# Side-chain swaps in a minibinder for a fungal AF-9 homolog

The starting design is a 67-residue minibinder that lays its second strand alongside a strand of its target, the Protein AF-9 homolog from Leotiomycetes. All structures and binding effects here are computed, not measured, and may be mistaken.

Target: MALPGHQKRVKGVQIYRPFVYGTTSKAFSAENPKPAGTPAEHTHSWTVFVNGVDDADITYWCKKVQFKLHDSIPNHLRVIEDVPPGGAFETHATGWGEIDISIKIYYVPESNEKPQSLYHHLVLHPYGESEEEREKCVSSRRLGHGFMKSNFSTSRTRISTIS

Starting binder: QTLNVFYNLAGFTIHLEILLSDSERAFVRPTIESARIEGDYIIIIFRLGSRREPDKIRRFRAIVRLQ

Structure prediction before any mutation:
């Protein structure tokens, strides 16, 4: 396996590190009761995570992840480290608002790479233009980083730059 | 550089972002091929299609732990 990280940009050589990040949330209900001590105004539980795709074990190249949550959340700066091989970097909270979460990915020291900063918007309410769409699988594009993408690639040959 | 996927399953609202390499940027129209819950996990297979070359498809499998 090619070593992740500790790579200067070299003409014609790039390292591919596929991963997914995001949130899952669920409203409190009889089936998902509010934990003891949860503020009365909180309406949802949620989790933010960073994980691999296609069974990739990102602990080979990711040393830790910092999740910066809204300042109103207790212990809002969370550093997740020491994840078992194949596991996800994740943290859990409750709340009422759809906040923006700052995610900073720290690579293993031997990579000699600067951390990767990402932003993620927490979604608490079902997406969809109609009630029917909100109750089925919903997939849509969103311009979080811009969708002015142009190049095709195969899954066997990947080029990525993390900066 | 990310594709955003929104999905609702079993009362969960899910928002995933996938960081694509420069060579993968042509794949821009995600669809959910399948999603299921297995124990404490949701397993999502989504398919990315190319607008310019519709026969070219990239598939991803993501595993997300539900709390």
């Amino acid at each position: 396996m090619a070593l992740p990280g500790h790579q200067k940009r070299v003409k014609g050589v790039q390292i591919y590190r596929p991963f997914v990040y995001g949130t899952t949330s669920k409203a409190f209900s009889a089936e998902n009761p509010k934990p003891a001590g949860t503020p009365a105004e909180h309406t949802h539980s949620w989790t933010v995570f960073v994980n691999g795709v296609d069974d990739a074990d990102i602990t080979y190249w990711c040393k830790k992840v910092q999740f910066k949550l809204h300042d109103s959340i207790p212990n809002h700066l969370r550093v997740i480290e020491d994840v078992p091989p194949g596991g996800a970097f994740e943290t859990h909270a409750t709340g009422w608002g759809e906040i923006d979460i700052s995610i900073k990915i720290y690579y293993v020291p031997e990579s000699n790479e600067k951390p990767q900063s990402l932003y993620h918007h927490l979604v608490l309410h079902p997406y969809g233009e109609s009630e029917e769409e909100r109750e089925k699988c919903v997939s849509s594009r969103r311009l979080g980083h811009g969708f002015m993408k142009s190049n095709f690639s195969t899954s066997r040959t990947r080029i990525s730059t993390i900066s | 550089q990310t594709l955003n996927v929104f999905y609702n399953l079993a009362g969960f609202t899910i928002h995933l972002e996938i960081l694509l390499s420069d060579s993968e940027r042509a794949f821009v129209r995600p669809t959910i091929e399948s999603a299921r819950i297995e124990g404490d996990y949701i397993i999502i297979i989504f398919r990315l299609g190319s607008r310019r070359e519709p026969d070219k498809i990239r598939r991803f499998r993501a595993i997300v732990r539900l709390q």

Binder Thr13, His15 and Glu17 form backbone hydrogen bonds with target Ser25, Thr23 and Tyr21. The binder's first strand rests against target Val123, Tyr127 and Cys137, while its fifth forms salt bridges with target Asp55 and Glu90. Each variant is built on and compared with the running best, initially this design.

## p.Arg65Tyr

This swap is predicted to impair binding severely. Binder Arg65 forms a salt bridge with target Glu90, which neutral tyrosine cannot replace. That loss may be why the variant has no reliable bound arrangement.

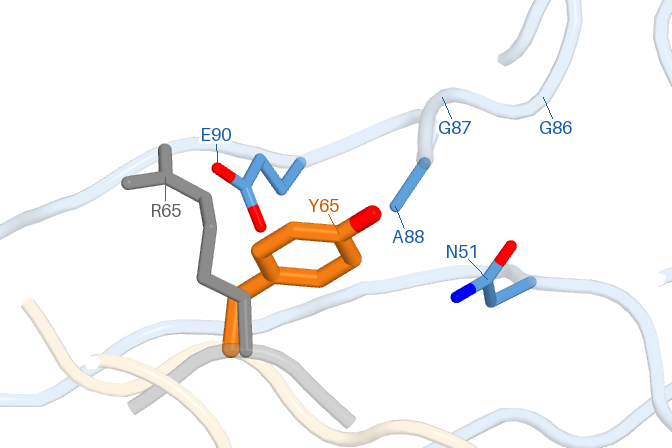
The p.Arg65Tyr swap, with the old side chain gray, the new one orange and target residues, including Asn51 and Glu90, blue. Dashes in these pictures mark polar contacts in a single prediction; only those that persist from model to model count as bonds in the text.

## p.Gly11Trp/p.Lys56Met

Together these are expected to hurt badly. Binder Gly11 only grazes target Ser25 and Lys26, and binder Lys56 has no stable partner. Tryptophan may strain the loop, but the variant cannot be placed confidently, and either swap could be responsible.

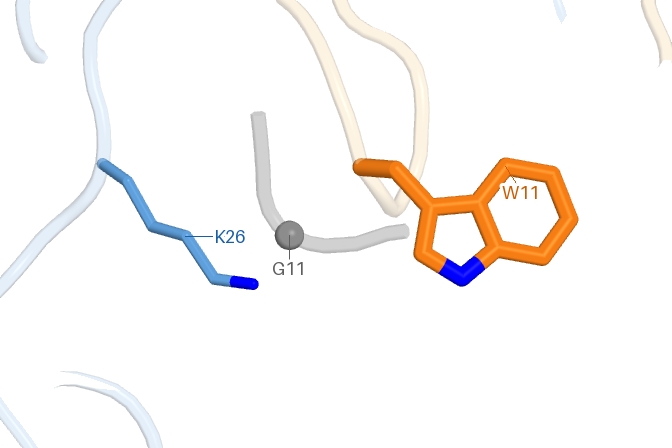
The p.Gly11Trp swap overlaid on the earlier pose, beside target Lys26.

## p.Thr13Ser

Serine here is expected to hurt. It keeps the backbone pairing with target Ser25 and contact with Val123, but trades packing against target Leu124 for a hydrogen bond to its backbone. Threonine's extra methyl probably helps cover this hydrophobic patch.

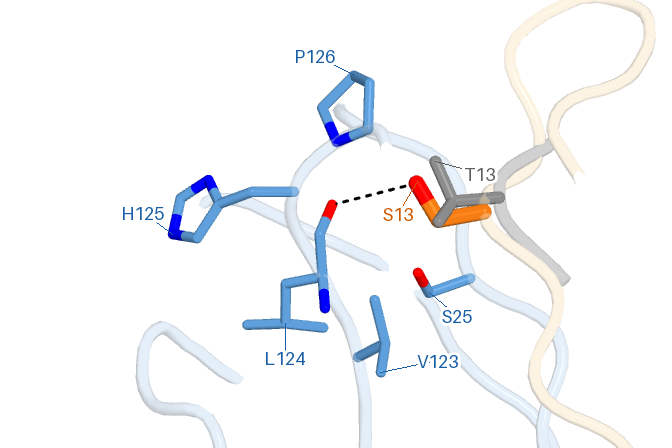
The p.Thr13Ser swap with target Ser25, Val123 and Leu124.

## p.Phe6Gln

The change is predicted to impair binding. Binder Phe6 lies against target Val123 and Tyr127; glutamine keeps Tyr127 and pairs with target Cys137, but leaves Val123. The shifted binder also loses hydrogen bonds to target Tyr16, and new backbone bonds along its first strand apparently cannot compensate.

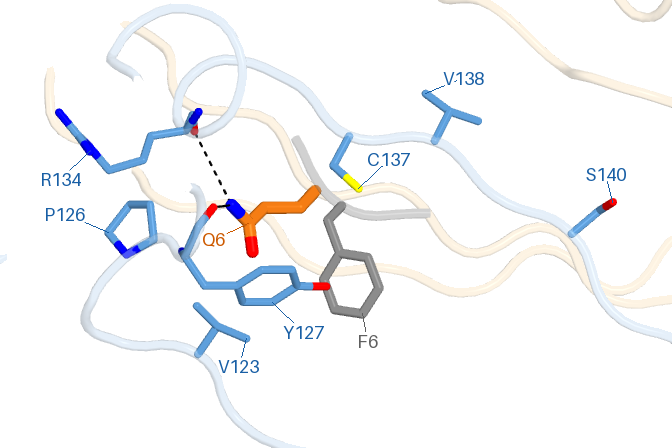
The p.Phe6Gln swap among target Val123, Tyr127 and Cys137.

## p.Phe27Gln

This variant is expected to hurt binding greatly, and no dependable complex emerges. Binder Phe27 has no lasting target contact, so the interface offers no explanation. Its ring may support the binder's own fold.

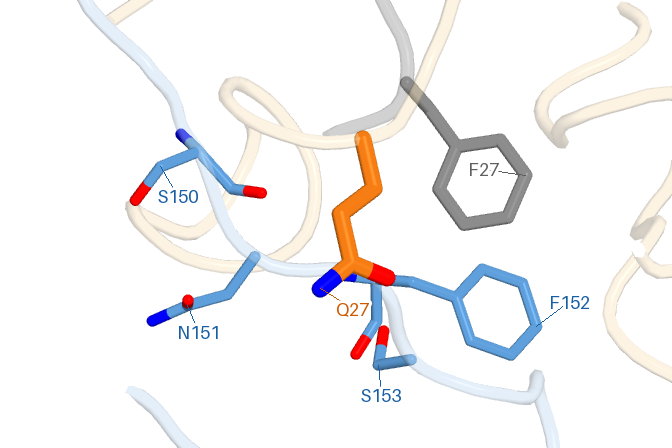
The p.Phe27Gln swap overlaid on the earlier pose, with target Asn151 and Phe152.

## p.Leu3Phe

Phenylalanine is predicted to impair binding sharply. Neither side chain engages the target steadily, yet the binder moves, and its Glu24 and Arg58 lose their hydrogen bonds to target Tyr16. The cost seems indirect.

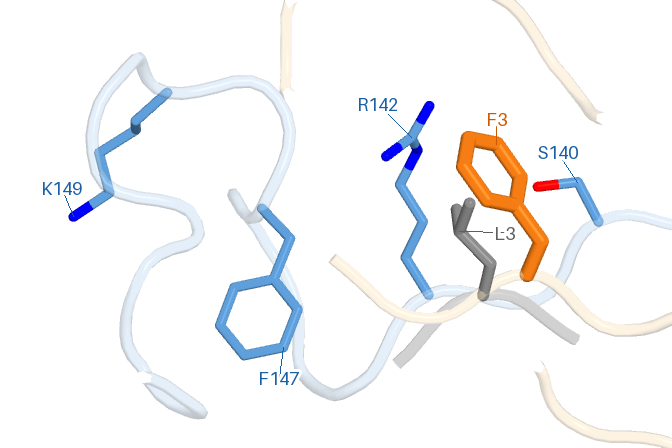
The p.Leu3Phe swap with target Arg142, Phe147 and Lys149.

## p.Lys56Ile

This loop swap is expected to hurt. Neither residue holds on to the target, but the binder shifts and its nearby Arg58 loses a hydrogen bond to target Tyr16. Branched, hydrophobic isoleucine may reshape the loop.

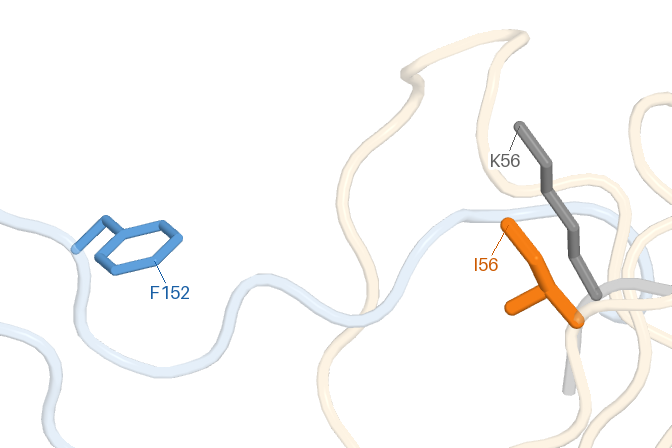
The p.Lys56Ile swap with target Phe152.

## p.Gly11His/p.Ile63Ser

The pair is predicted to impair binding severely, leaving the binder's placement uncertain. Binder Ile63 bonds to target Asn51 through its backbone, and serine may support that strand less well. Replacing the binder's flexible Gly11 is again a suspect, though never tested alone.

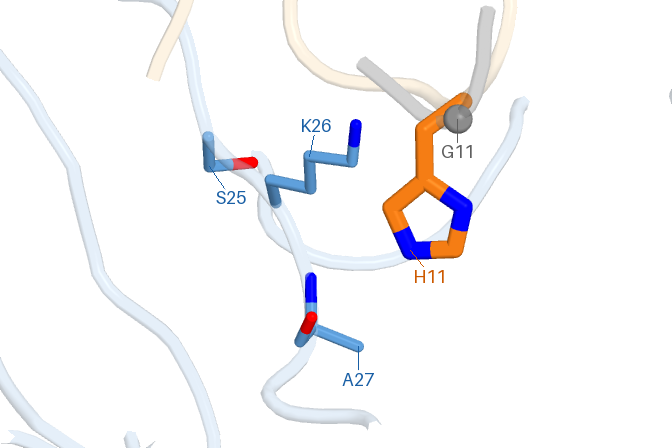
The p.Gly11His swap overlaid on the earlier pose, near target Ser25 and Lys26.

## p.Asn4Thr

Threonine is predicted to improve binding, and this variant becomes the running best. Where binder Asn4 rests against target Arg142, Thr4 pairs its backbone with target Lys149. Threonine favors extended strands, which may encourage that pairing.

As the binder resettles, its Ile18 meets target Val20 and its Leu19 pairs with target Phe19, lengthening the central strand pairing. In exchange, binder Glu17 loses its side-chain hydrogen bonds to target Tyr21 and His120.

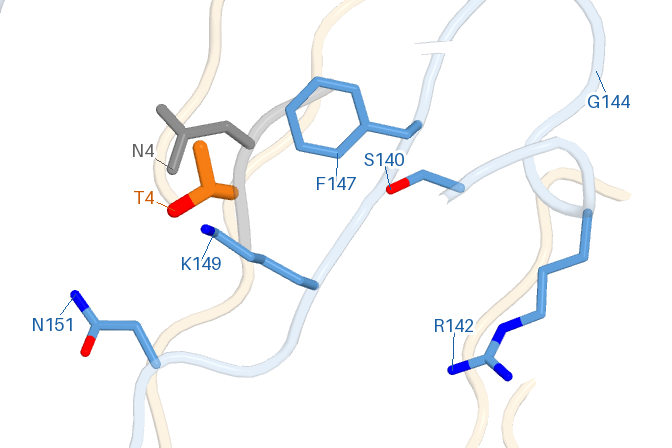
The p.Asn4Thr swap with target Arg142 and Lys149.

## p.Leu16Phe/p.Asp22Arg

These swaps are expected to hurt badly. Binder Leu16 nestles against target Val20 and Phe49, while binder Asp22 touches target Gln14. The variant finds no convincing fit, perhaps through crowding by the ring, the charge reversal or both.

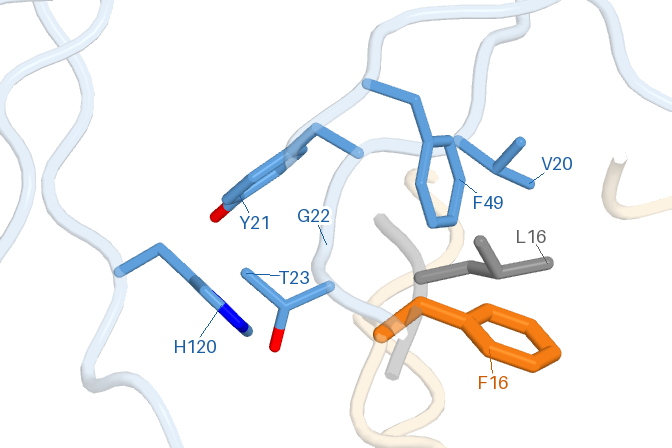
The p.Leu16Phe swap beside target Val20 and Phe49.

## p.Thr4Ala/p.Phe12Glu

This combination is predicted to impair binding greatly, and its contacts cannot be assigned reliably. Alanine may loosen the strand paired with target Lys149. Glutamate offers target Lys26 an opposite charge, but removes the binder ring that lies against it.

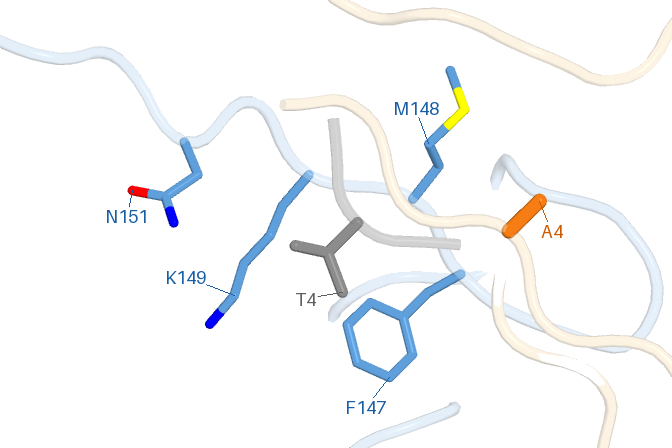
The p.Thr4Ala swap overlaid on the earlier pose, with target Met148 and Lys149.

## p.Leu19Val/p.Thr31Ile

Predicted binding is about the same, so neither swap is kept. Like leucine, binder Val19 pairs with target Phe19 and touches both Phe19 and Tyr21, suggesting a smaller hydrophobe suffices. Binder position 31 gives up only a glancing contact with target Met148.

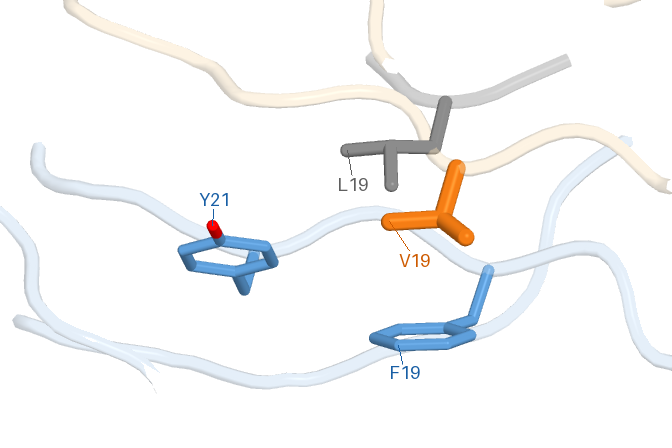
The p.Leu19Val swap with target Phe19 and Tyr21.

## p.Leu3Gln/p.Leu20Phe

The pair is expected to hurt severely, with no trustworthy bound structure. Binder Leu3 now sits against target Met148 and Ser150, where polar glutamine may fit poorly. Binder Leu20 has no regular target partner, so a ring there might instead disturb the fold.

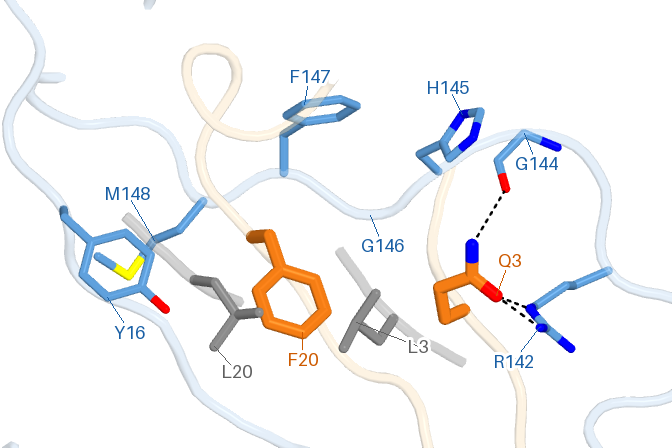
The p.Leu3Gln/p.Leu20Phe swaps with target residues including Tyr16 and Met148.

## p.Glu17Gln/p.Ala26Glu

These swaps are expected to help, and both join Thr4 in the running best. Binder Gln17 keeps the backbone pairing and packing with target Tyr21 and adds a hydrogen bond to target His120. Its amide can both donate and accept, which may suit histidine.

The binder also shifts, pairing its Asn8 with target His145 and its Ala10 with target Cys137. Binder position 26 has no persistent target contact before or after, but the two swaps' contributions cannot be separated.

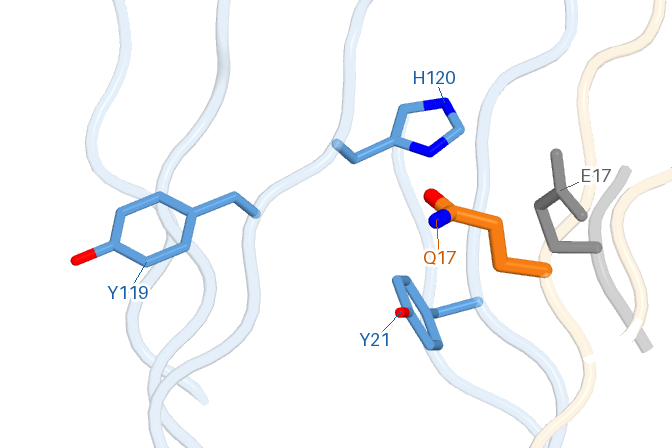
The p.Glu17Gln swap with target Tyr21, Tyr119 and His120.

## p.Leu3Phe, revisited

This time the swap is expected to make little difference, and it is not kept. Either residue contacts target Ser150, although binder Ala10 loses its backbone bonds to target Cys137 and Ser140. The repositioned first strand may now have room for a ring.

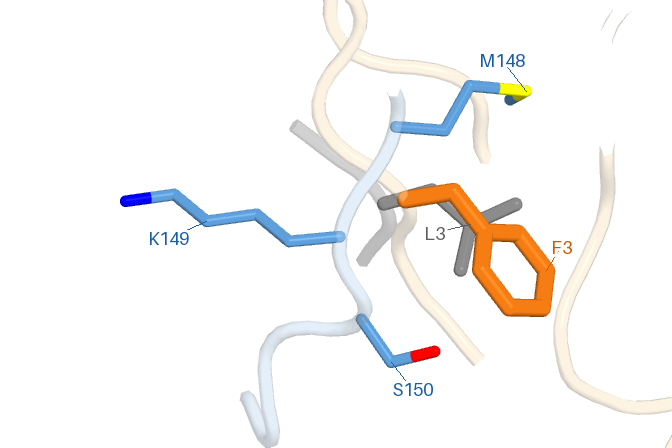
The p.Leu3Phe swap with target Met148, Lys149 and Ser150.

## p.Ala35Gly/p.Arg65Gln

The variant is predicted to impair binding heavily. Binder Gln65 merely brushes target Glu90, the salt bridge is gone, and the first strand loses pairing with target Lys149 and Asn151. This echoes p.Arg65Tyr, though glycine could also loosen the binder's third strand without touching the target.

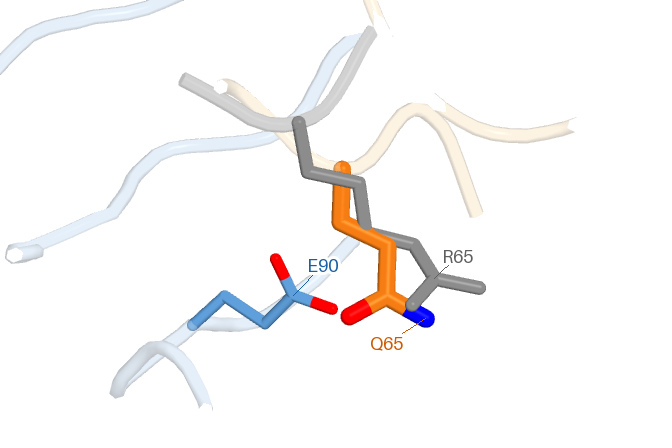
The p.Arg65Gln swap with target Glu90.

## p.Phe6Leu/p.Leu19Val

Binding is predicted to stay roughly level, and the running best stands. Binder Leu6 still covers target Val123, touching Pro126 in place of Tyr127, and binder Val19 still pairs with target Phe19. The preserved hydrophobic contact may offset lost backbone bonds to target Phe147, Lys149 and Asn151.

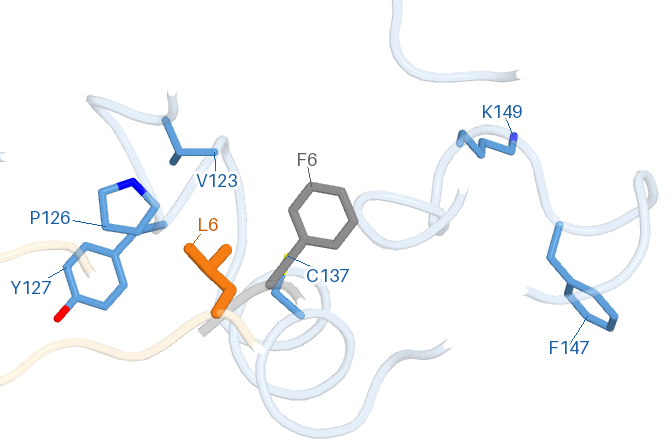
The p.Phe6Leu swap among target Val123, Pro126 and Tyr127.

## p.Glu24Asp/p.Arg61Phe

These swaps are expected to be about neutral and are not carried forward. Binder Phe61 keeps the backbone bonds to target Asp54 and replaces the salt bridge to target Asp55 with packing against both, so that charge appears dispensable. Binder position 24 loses only a faint contact with target Pro18.

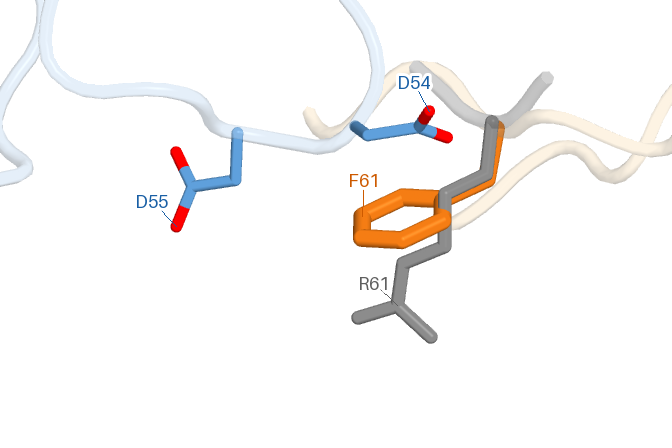
The p.Arg61Phe swap with target Asp54 and Asp55.

## The final design: p.Asn4Thr/p.Glu17Gln/p.Ala26Glu

The overall best is predicted to bind far better than the start, with a confidently modelled interface.

Final binder: QTLTVFYNLAGFTIHLQILLSDSEREFVRPTIESARIEGDYIIIIFRLGSRREPDKIRRFRAIVRLQ

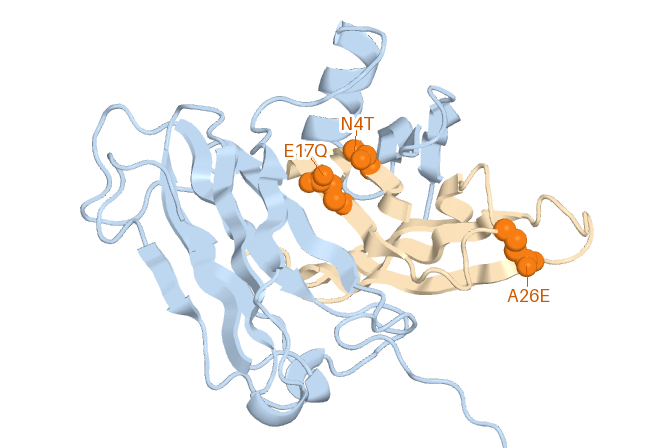
The final complex, with the target pale blue, the binder pale orange and the p.Asn4Thr/p.Glu17Gln/p.Ala26Glu side chains as orange spheres.

## What this target wants

The predictions favor backbone pairing along two target stretches: Phe19 to Ser25 with the binder's second strand, and His145 to Asn151 with its first. On the binder, they prefer strand-forming threonine at positions 4 and 13, a hydrophobe at 6 to cover target Val123, and arginine at 65 opposite target Glu90. Binder Gln17, reaching target His120, is favored together with binder Glu26.

Binder positions 19 and 61 seem tolerant when their backbone bonds survive, while tolerance for a ring at 3 depends on context. The predictions also support keeping binder Gly11, Phe12, Leu16 and Ile63, though only through paired swaps. Finally, they argue against treating residues without target contacts as free to change: both p.Phe27Gln and p.Lys56Ile are expected to hurt.